User: The target is a bacterial phosphocarrier protein of the HPr family, and the binder is an 84-residue minibinder.

Target sequence: MPRARVTIQRGAGLHARPAAEFVKLANRFTASTKVRLNGRQADAKSILGILGLGANGGAEVELEVEGEDAEPALAALRDFLETPTE

Starting binder: MIKILQYIKQGKREPAEFEVEDGKKYYLIREEDGVYFLNAETLNEILVVVYDKSKLSKYENAIVVDENLSIEEVFKIALKKVQQ

In silico complex, binder last:
């Protein structure tokens, strides 16, 4: 089960538009992804769940991916979060 | 008819899901810089609602509303604009 700790390099974190784009990216894979922050977790395919995390830029989250395409899914989602945008 | 199916309130972020009478769904995500109106099926941004008309030029498709409106009132205004 692939896992990664990722520091969010996007200045807006996972709010509004970045959250929507993250969820759309996760939906391209059949794998399921959990995003954990400070003891809370959300399904990467749930925009309301992701927004509920309150993940700001600089936050460290854990991605845990399970499924047939888990490795490419993890790589894509990690790359998204680590790509700086301010 | 407008139904609120679910929302999460977190400080100034008040995301809400709205379903209208034809079964279409939308998200309305309130942030500090404005309110983002999204198609719930595609997650594409439809327009941005701002509280200050000086901010209209920051967005490709935006409208200005009174900041004291409820999220339901904002949704009705945004939906009417999209349907024009």
């Amino acid at each position: 089960m692939p896992r990664a700790r990722v520091t969010i390099q996007r200045g807006a974190g996972l709010h509004a538009r970045p959250a929507a784009e993250f969820v759309k990216l996760a939906n391209r894979f059949t794998a399921s992804t959990k995003v954990r922050l400070n003891g809370r977790q959300a399904d990467a395919k749930s925009i309301l769940g992701i927004l509920g995390l309150g993940a700001n830029g600089g936050a460290e989250v854990e991605l845990e991916v399970e499924g047939e395409d888990a490795e490419p899914a993890l790589a894509a989602l990690r790359d998204f979060l680590e790509t700086p945008t301010e | 008819m407008i139904k609120i199916l679910q929302y999460i309130k977190q400080g100034k972020r008040e995301p809400a899901e709205f379903e209208v009478e034809d079964g279409k769904k939308y998200y309305l995500i309130r942030e500090e810089d404005g309110v983002y109106f999204l198609n719930a099926e595609t997650l594409n941004e439809i327009l941005v609602v701002v509280y200050d008309k000086s901010k209209l030029s920051k967005y490709e498709n935006a409208i200005v509303v009174d900041e004291n409106l409820s999220i339901e009132e904002v949704f009705k205004i945004a939906l009417k604009k999209v349907q024009q």

What site does the binder cover?

Advisor: A mostly helical patch, where the target's nonpolar Ala16, Val23, Ile47, Leu48 and Leu51 lie alongside its His15 and Lys24. The binder meets it with several strands and a loop. No measurements stand behind these structures or binding outcomes; all are predictions.

User: The first candidate changes binder Gln6 to Ile and Arg13 to Tyr. Gln6 rests against target Leu48, and Arg13 touches and hydrogen-bonds to target His15. Classify the effect on binding as increased, decreased or unchanged.

Advisor: Decreased, by prediction. The candidate has no reliable placement on the target, so its contacts cannot be read, and neither replacement can be blamed alone. The starting design remains the running best.

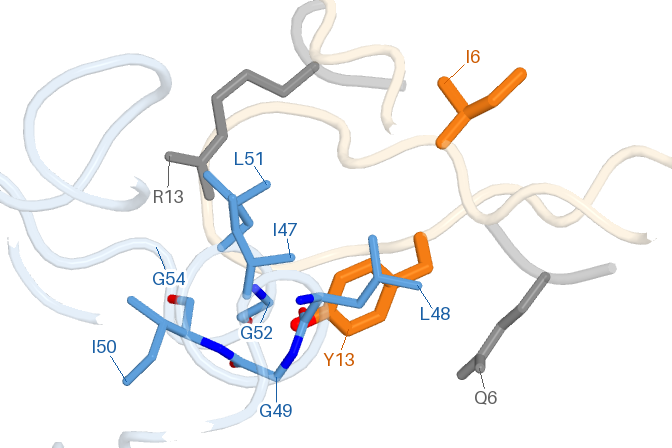
Binder Gln6 to Ile and Arg13 to Tyr, overlaid on the earlier pose near target Ile47, Leu48 and Leu51, with old side chains gray, new ones orange and target residues blue. The close-ups each come from a single predicted structure, whose polar contacts are dashed; the text follows the consensus of the predictions, so the two can differ.

User: Binder Pro15, in the second strand, lies against target Leu51. With Pro15 to Ala, does the candidate bind less or more avidly than the running best?

Advisor: Far more avidly, the predictions say, and Ala15 is carried forward. It only grazes target Leu48 and Leu51, but binder Ile8 and Arg13 now reach Leu51, while Arg13 loses its hydrogen bond to target His15. Removing the proline ring may relax the strand and let nearby side chains settle against the target.

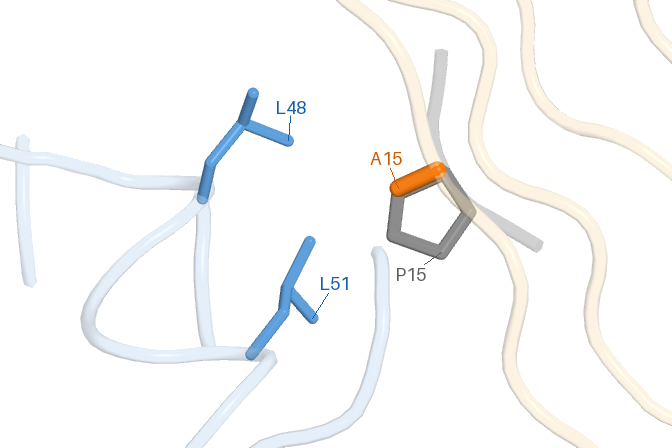
Binder Pro15 to Ala, beside target Leu48 and Leu51.

User: In the running best, binder Gln10 hydrogen-bonds to target Arg40, and binder Tyr36 contacts target Ala16 and Arg17. Are Gln10 to Asp and Tyr36 to Gln tolerated together without loss of affinity?

Advisor: No, predicted affinity is lost, and neither is kept. Asp10 has no stable contact. Gln36 retains both neighbors and adds a hydrogen bond to Arg17's backbone, but binder Tyr59 leaves Arg17. Binder Arg13 also trades packing against target Leu51 for a hydrogen bond to target His15. The new bonds may not repay the lost contacts.

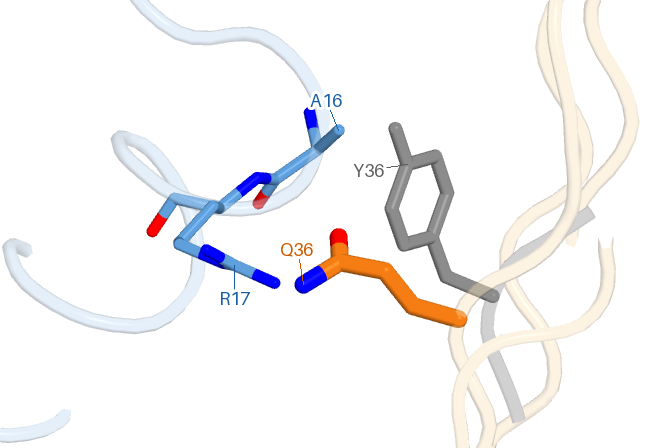
Binder Tyr36 to Gln, beside target Ala16 and Arg17.

User: Take binder Gln10 to Leu with Lys24 to Ser. Gln10 has that bond to target Arg40, while the binder's Lys24 has no lasting target contact. Would this candidate lose grip?

Advisor: No, its modelled grip tightens, and both replacements join the running best. Leu10 lies against target Gly52 and Ser24 stays out of contact, while binder Arg13 lets go of target Leu51. Leucine plausibly suits the exposed backbone surface of a glycine, though its effect is not separated from that of Ser24.

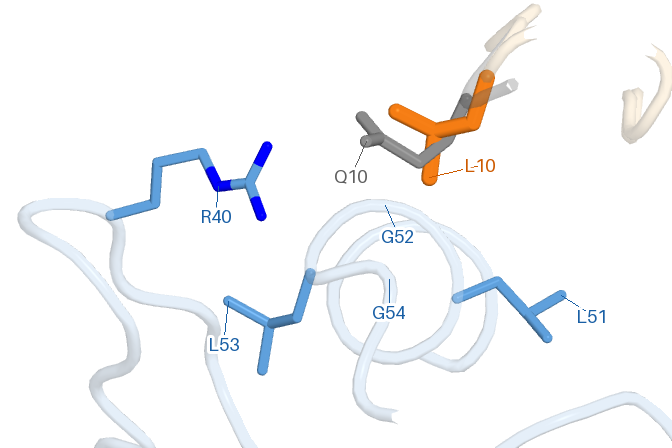
Binder Gln10 to Leu, near target Arg40, Leu51 and Gly52.

User: Binder Arg13 now leans on target His15. Tell me what Arg13 to Phe does to affinity.

Advisor: It lowers predicted affinity, so Arg13 stays. Phe13 finds no steady partner on the target. A rigid ring probably cannot follow the path that arginine's long, flexible chain takes to His15.

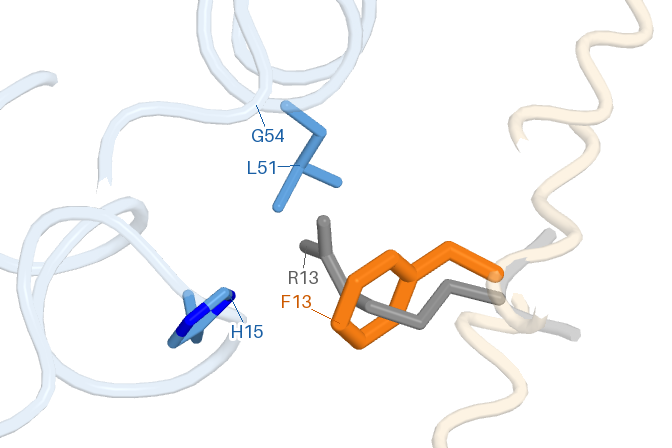
Binder Arg13 to Phe, near target His15, Leu51 and Gly54.

User: At that same contact with target His15, classify the effect of binder Arg13 to Glu on binding.

Advisor: Decreased in the predictions, so it is dropped. Glu13 touches His15 and hydrogen-bonds to it, but binder Glu31 loses its hydrogen bond to the backbone of target Ala16. A second carboxylate near His15 may displace the first, so a bond gained locally can cost another nearby.

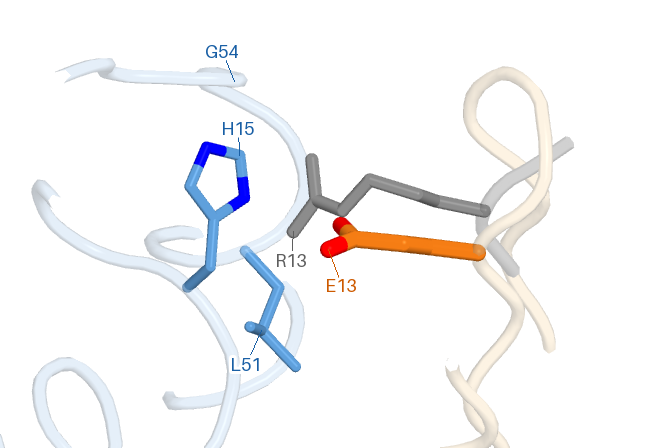
Binder Arg13 to Glu, near target His15, Leu51 and Gly54.

User: Binder Ser54 sits in the first helix, with no persistent target contact. Does Ser54 to Glu make the candidate bind less or more avidly?

Advisor: About equally avidly, as computed, and the running best keeps Ser54. Glu54 is also away from the target, which probably explains the indifference. Binder Arg13 regains packing and a backbone hydrogen bond with target Leu51, without evident benefit.

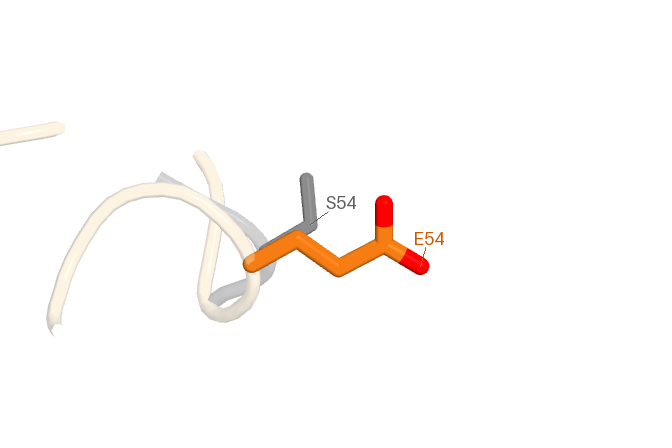
Binder Ser54 to Glu, with no target residue near enough to draw.

User: Binder Leu43, in a loop, nestles against target Val23, Lys24 and Ile47. Is Leu43 to Lys tolerated without loss of affinity?

Advisor: No, affinity is predicted to fall, and Leu43 stays. Lys43 still touches Val23 and Lys24 but loses Ile47. Branched leucine likely fills this nonpolar spot better, and lysine also brings a positive charge close to the target's own Lys24.

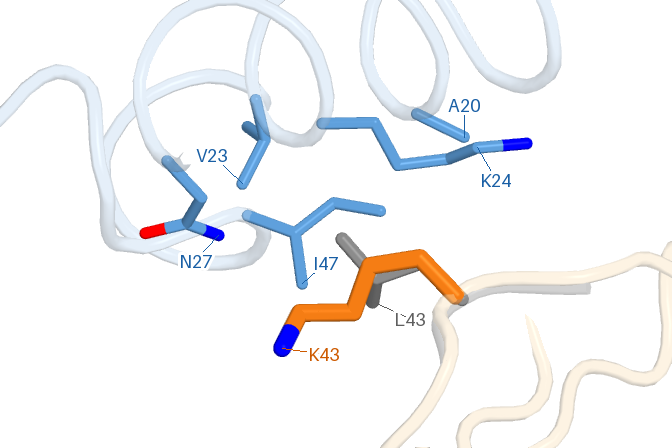
Binder Leu43 to Lys, near target Val23, Lys24 and Ile47.

User: Binder Leu10 covers target Gly52, and binder Ala15 just brushes target Leu48 and Leu51. With Leu10 to Ser and Ala15 to Leu, would the binder lose grip?

Advisor: Yes, its predicted grip loosens greatly, and both are discarded. Ser10 makes no stable contact. Leu15 presses against Leu48 and Leu51, but binder Ile8 loses Leu51. Bulk at position 15 may crowd out a neighbor while serine leaves Gly52 uncovered; the share of each is unknown.

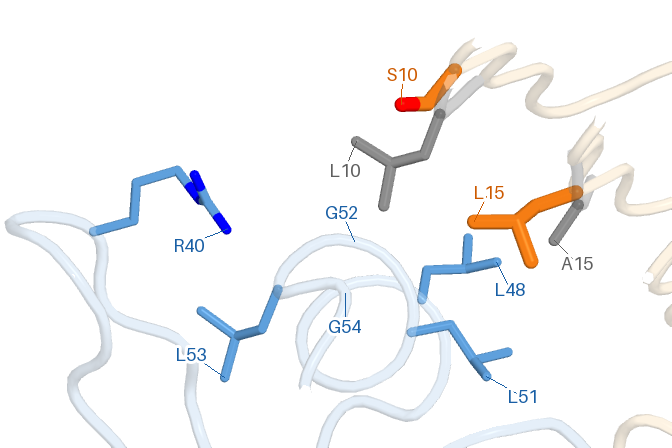
Binder Leu10 to Ser and Ala15 to Leu, near target Leu48, Leu51 and Gly52.

User: Binder Glu31, in the third strand, contacts target His15 and Ala16 and hydrogen-bonds to Ala16's backbone. Binder Leu38 skims target Ala20 and Ile47. Tell me what Glu31 to Asp with Leu38 to Val does to affinity.

Advisor: The pair lowers computed affinity and is not kept. Asp31 holds both neighbors but loses the hydrogen bond, Val38 falls out of contact, and binder Arg13 gains a hydrogen bond to target Asn56. Each new side chain is one carbon shorter, so lost reach at either position could be responsible.

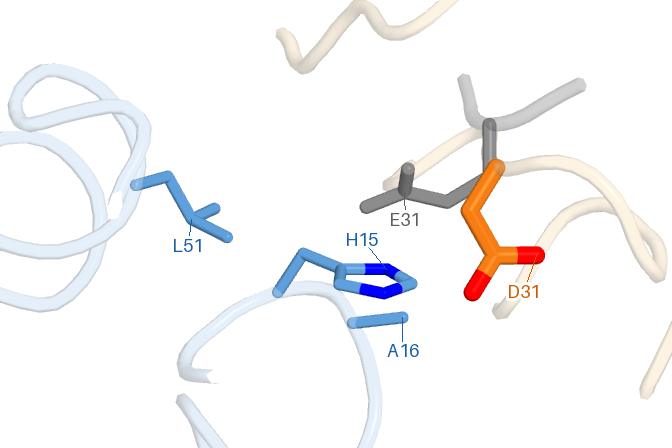
Binder Glu31 to Asp, near target His15, Ala16 and Leu51.

User: Starting from those same contacts with target His15 and Ala16, classify the effect of binder Glu31 to His alone.

Advisor: Predicted binding is decreased, so Glu31 remains. His31 scarcely reaches Ala16 and lacks the backbone bond, although binder Ile29 picks up target Ile47. This suggests that glutamate's length and carboxylate suit it to accepting a hydrogen bond from that backbone.

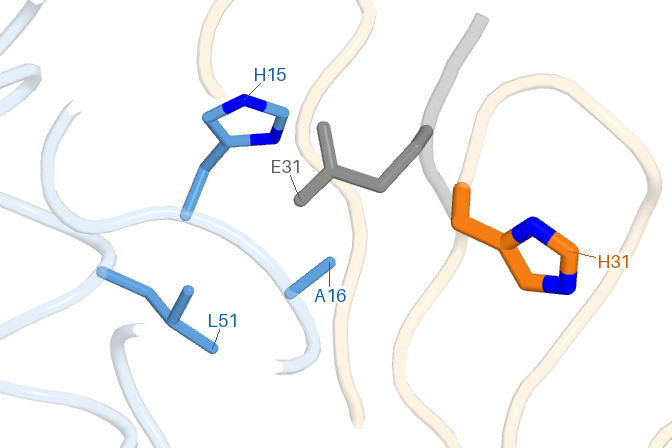
Binder Glu31 to His, near target His15, Ala16 and Leu51.

User: Binder Asn39, in the fourth strand, has no regular contact with the target. Does the Asn39 to Phe candidate bind less or more avidly than the running best?

Advisor: Far more avidly, by prediction, and it becomes the running best. Phe39 lies over target Ala16 and Ala20. Binder Phe37 takes over from Tyr36 against target Ala16 and Arg17, and binder Ala15 settles onto target Leu48. The target's small alanines probably leave room for a broad nonpolar ring, and the rearranged contacts along the strand may add to the gain.

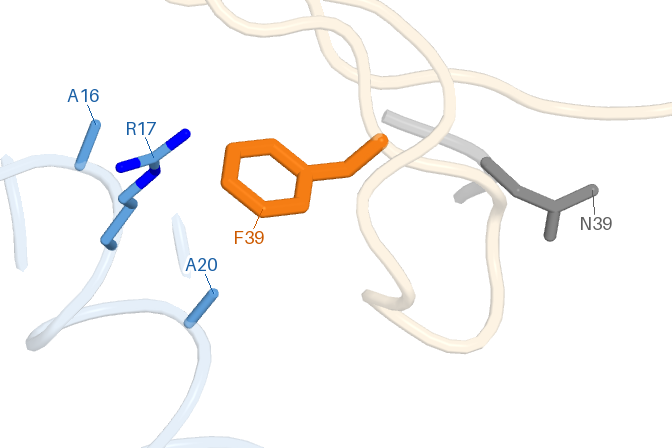
Binder Asn39 to Phe, beside target Ala16, Arg17 and Ala20.

User: Binder Tyr27 rests on target Ile47 and Leu48, and binder Glu31 still holds target His15 and Ala16. Are Tyr27 to Pro and Glu31 to Asp tolerated without loss of affinity?

Advisor: No, modelled affinity drops, and neither is adopted. Pro27 keeps only Ile47, Asp31 has no lasting contact, and binder Ala15 loses Leu48. Binder Arg13 gains hydrogen bonds to target His15 and Asn56. Proline offers less surface and may distort the strand, but the shortened acid could matter too.

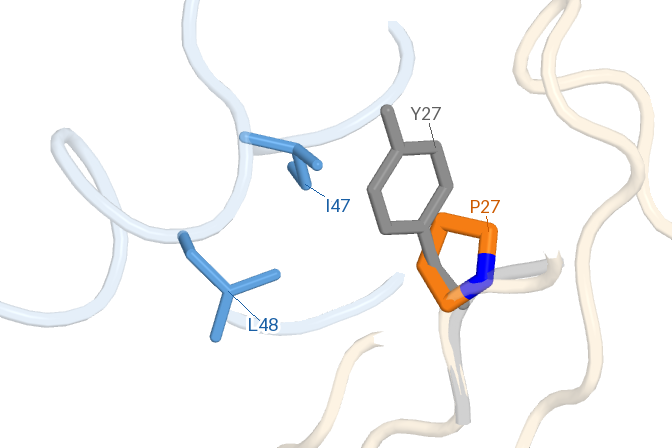
Binder Tyr27 to Pro, beside target Ile47 and Leu48.

User: Binder Ile29 touches target Ala16, Ile47 and Leu51, while binder Phe37 touches target Ala16 and Arg17. With Ile29 to Met and Phe37 to Val, would the binder lose grip?

Advisor: Yes, its grip is expected to loosen sharply, so the running best stands. Met29 keeps the same partners, but Val37 loses contact and the binder shifts. Its Ile8 and Ala15 leave target Leu48, and its Leu10 leaves target Gly52. Either the missing ring or methionine's different shape could unseat the sheet.

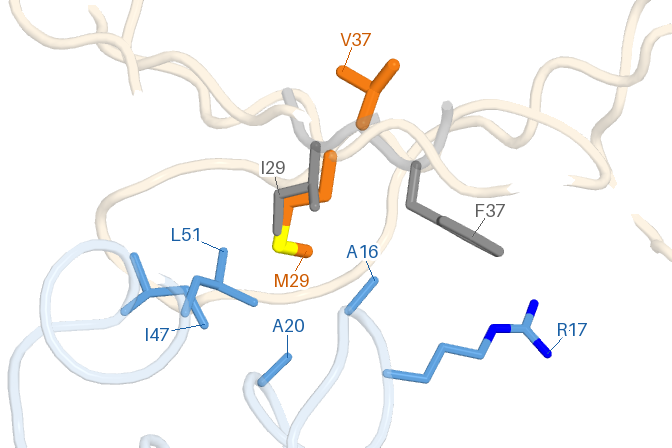
Binder Ile29 to Met and Phe37 to Val, near target Ala16, Arg17, Ile47 and Leu51.

User: Binder Glu45, in a loop, forms a salt bridge with target Arg17. Tell me what Glu45 to Gly does to affinity.

Advisor: It lowers predicted affinity greatly, and Glu45 is retained. No trustworthy bound arrangement emerges, so the new contacts are unknown. Glycine removes the charge that pairs with Arg17 and may also make the loop too mobile.

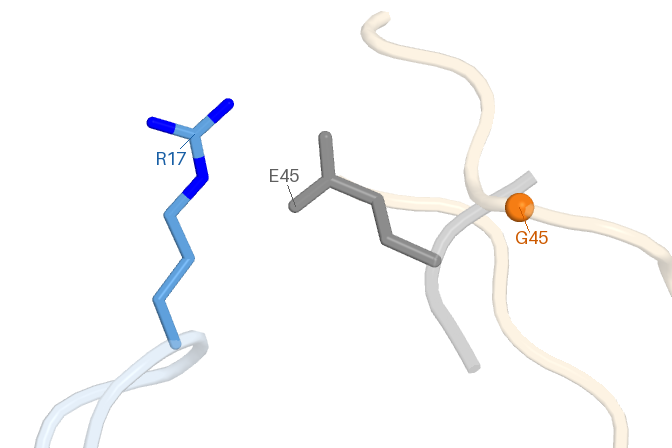
Binder Glu45 to Gly, overlaid on the earlier pose beside target Arg17.

User: Binder Phe37 lies against target Ala16 and Arg17. Classify the effect of Phe37 to Lys on binding.

Advisor: Decreased, as modelled, so Phe37 stays. Lys37 only brushes Ala16, and binder Tyr59 loses Arg17. An aromatic ring can lie along an arginine, whereas a positively charged lysine is probably repelled by it.

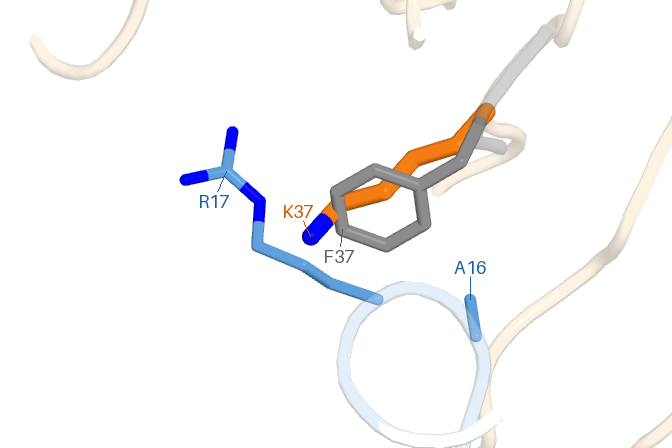
Binder Phe37 to Lys, beside target Ala16 and Arg17.

User: Binder Gln6 now grazes target Leu48, and binder Phe39 covers target Ala16 and Ala20. With Gln6 to Glu and Phe39 to Lys, does the candidate bind less or more avidly?

Advisor: Far less avidly in the predictions, and neither is kept. Glu6 sits against Leu48, but Lys39 has no stable partner. Binder Tyr36 returns to target Ala16 and Arg17, while binder Phe37 loses Ala16 and binder Ala15 loses Leu48. This largely undoes the arrangement that came with Phe39, which suggests the lost ring matters, though Glu6 may contribute.

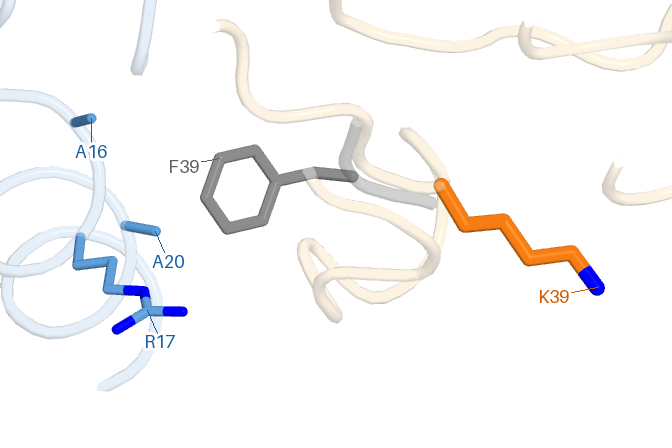
Binder Phe39 to Lys, near target Ala16, Arg17 and Ala20.

User: Given its salt bridge to target Arg17, can binder Glu45 to Val be tolerated without loss of affinity?

Advisor: No, computed affinity is lost, and Glu45 stays. Val45 touches Arg17, as binder Phe39 now does, but binder Tyr59 leaves it and binder Arg13 leaves target His15. Nonpolar contact apparently cannot substitute for the charge pair, which both valine and glycine remove.

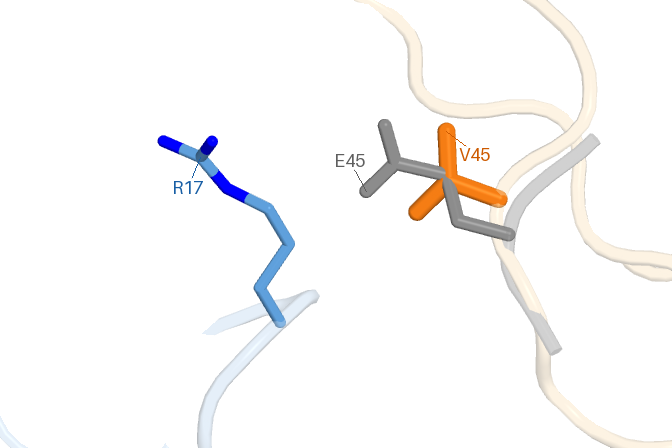
Binder Glu45 to Val, beside target Arg17.

User: Which design is best overall?

Advisor: The one carrying Gln10 to Leu, Pro15 to Ala, Lys24 to Ser and Asn39 to Phe. It is predicted to bind far better than the start, with a confidently modelled interface.

Its sequence: MIKILQYIKLGKREAAEFEVEDGSKYYLIREEDGVYFLFAETLNEILVVVYDKSKLSKYENAIVVDENLSIEEVFKIALKKVQQ

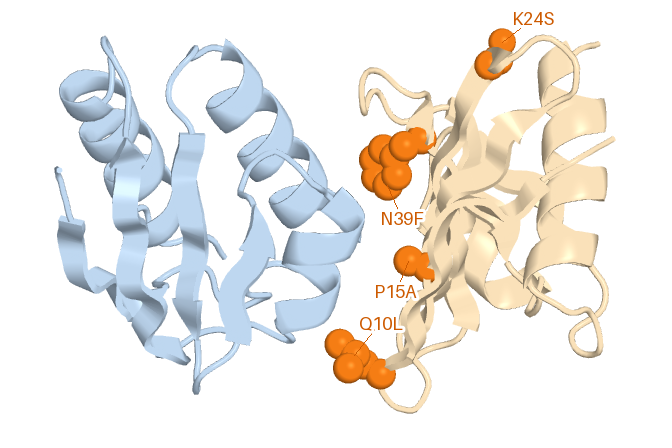
The whole final complex, with the target pale blue, the binder pale orange and side chains that differ from the start as orange spheres.

User: What does this target want from a binder?

Advisor: The predictions favor a largely nonpolar sheet face, with binder Ile8, Tyr27 and Ile29 covering target Ile47, Leu48 and Leu51, and binder Leu43 reaching target Val23 and Ile47 from a loop. The clearest gains come from a small alanine at binder position 15 and an aromatic ring at 39, over target Ala16 and Ala20. Binder Leu10 against target Gly52 looks useful, though it is never changed alone.

Around that core, they favor binder Phe37 and a negative Glu45 at target Arg17, with binder Tyr59 alongside. Binder Glu31 supplies an acid long enough to reach target Ala16's backbone, binder Arg13 rests on target His15, and binder Asn44, never varied, hydrogen-bonds to target Lys24.

They disfavor lysine at binder positions 37 and 43, and probably 39, along with phenylalanine or glutamate at 13 and loss of glutamate at 31 or 45. Paired replacements also cast doubt on bulk at 15 and proline at 27. An added hydrogen bond is no assurance of better predicted binding when established contacts are lost with it.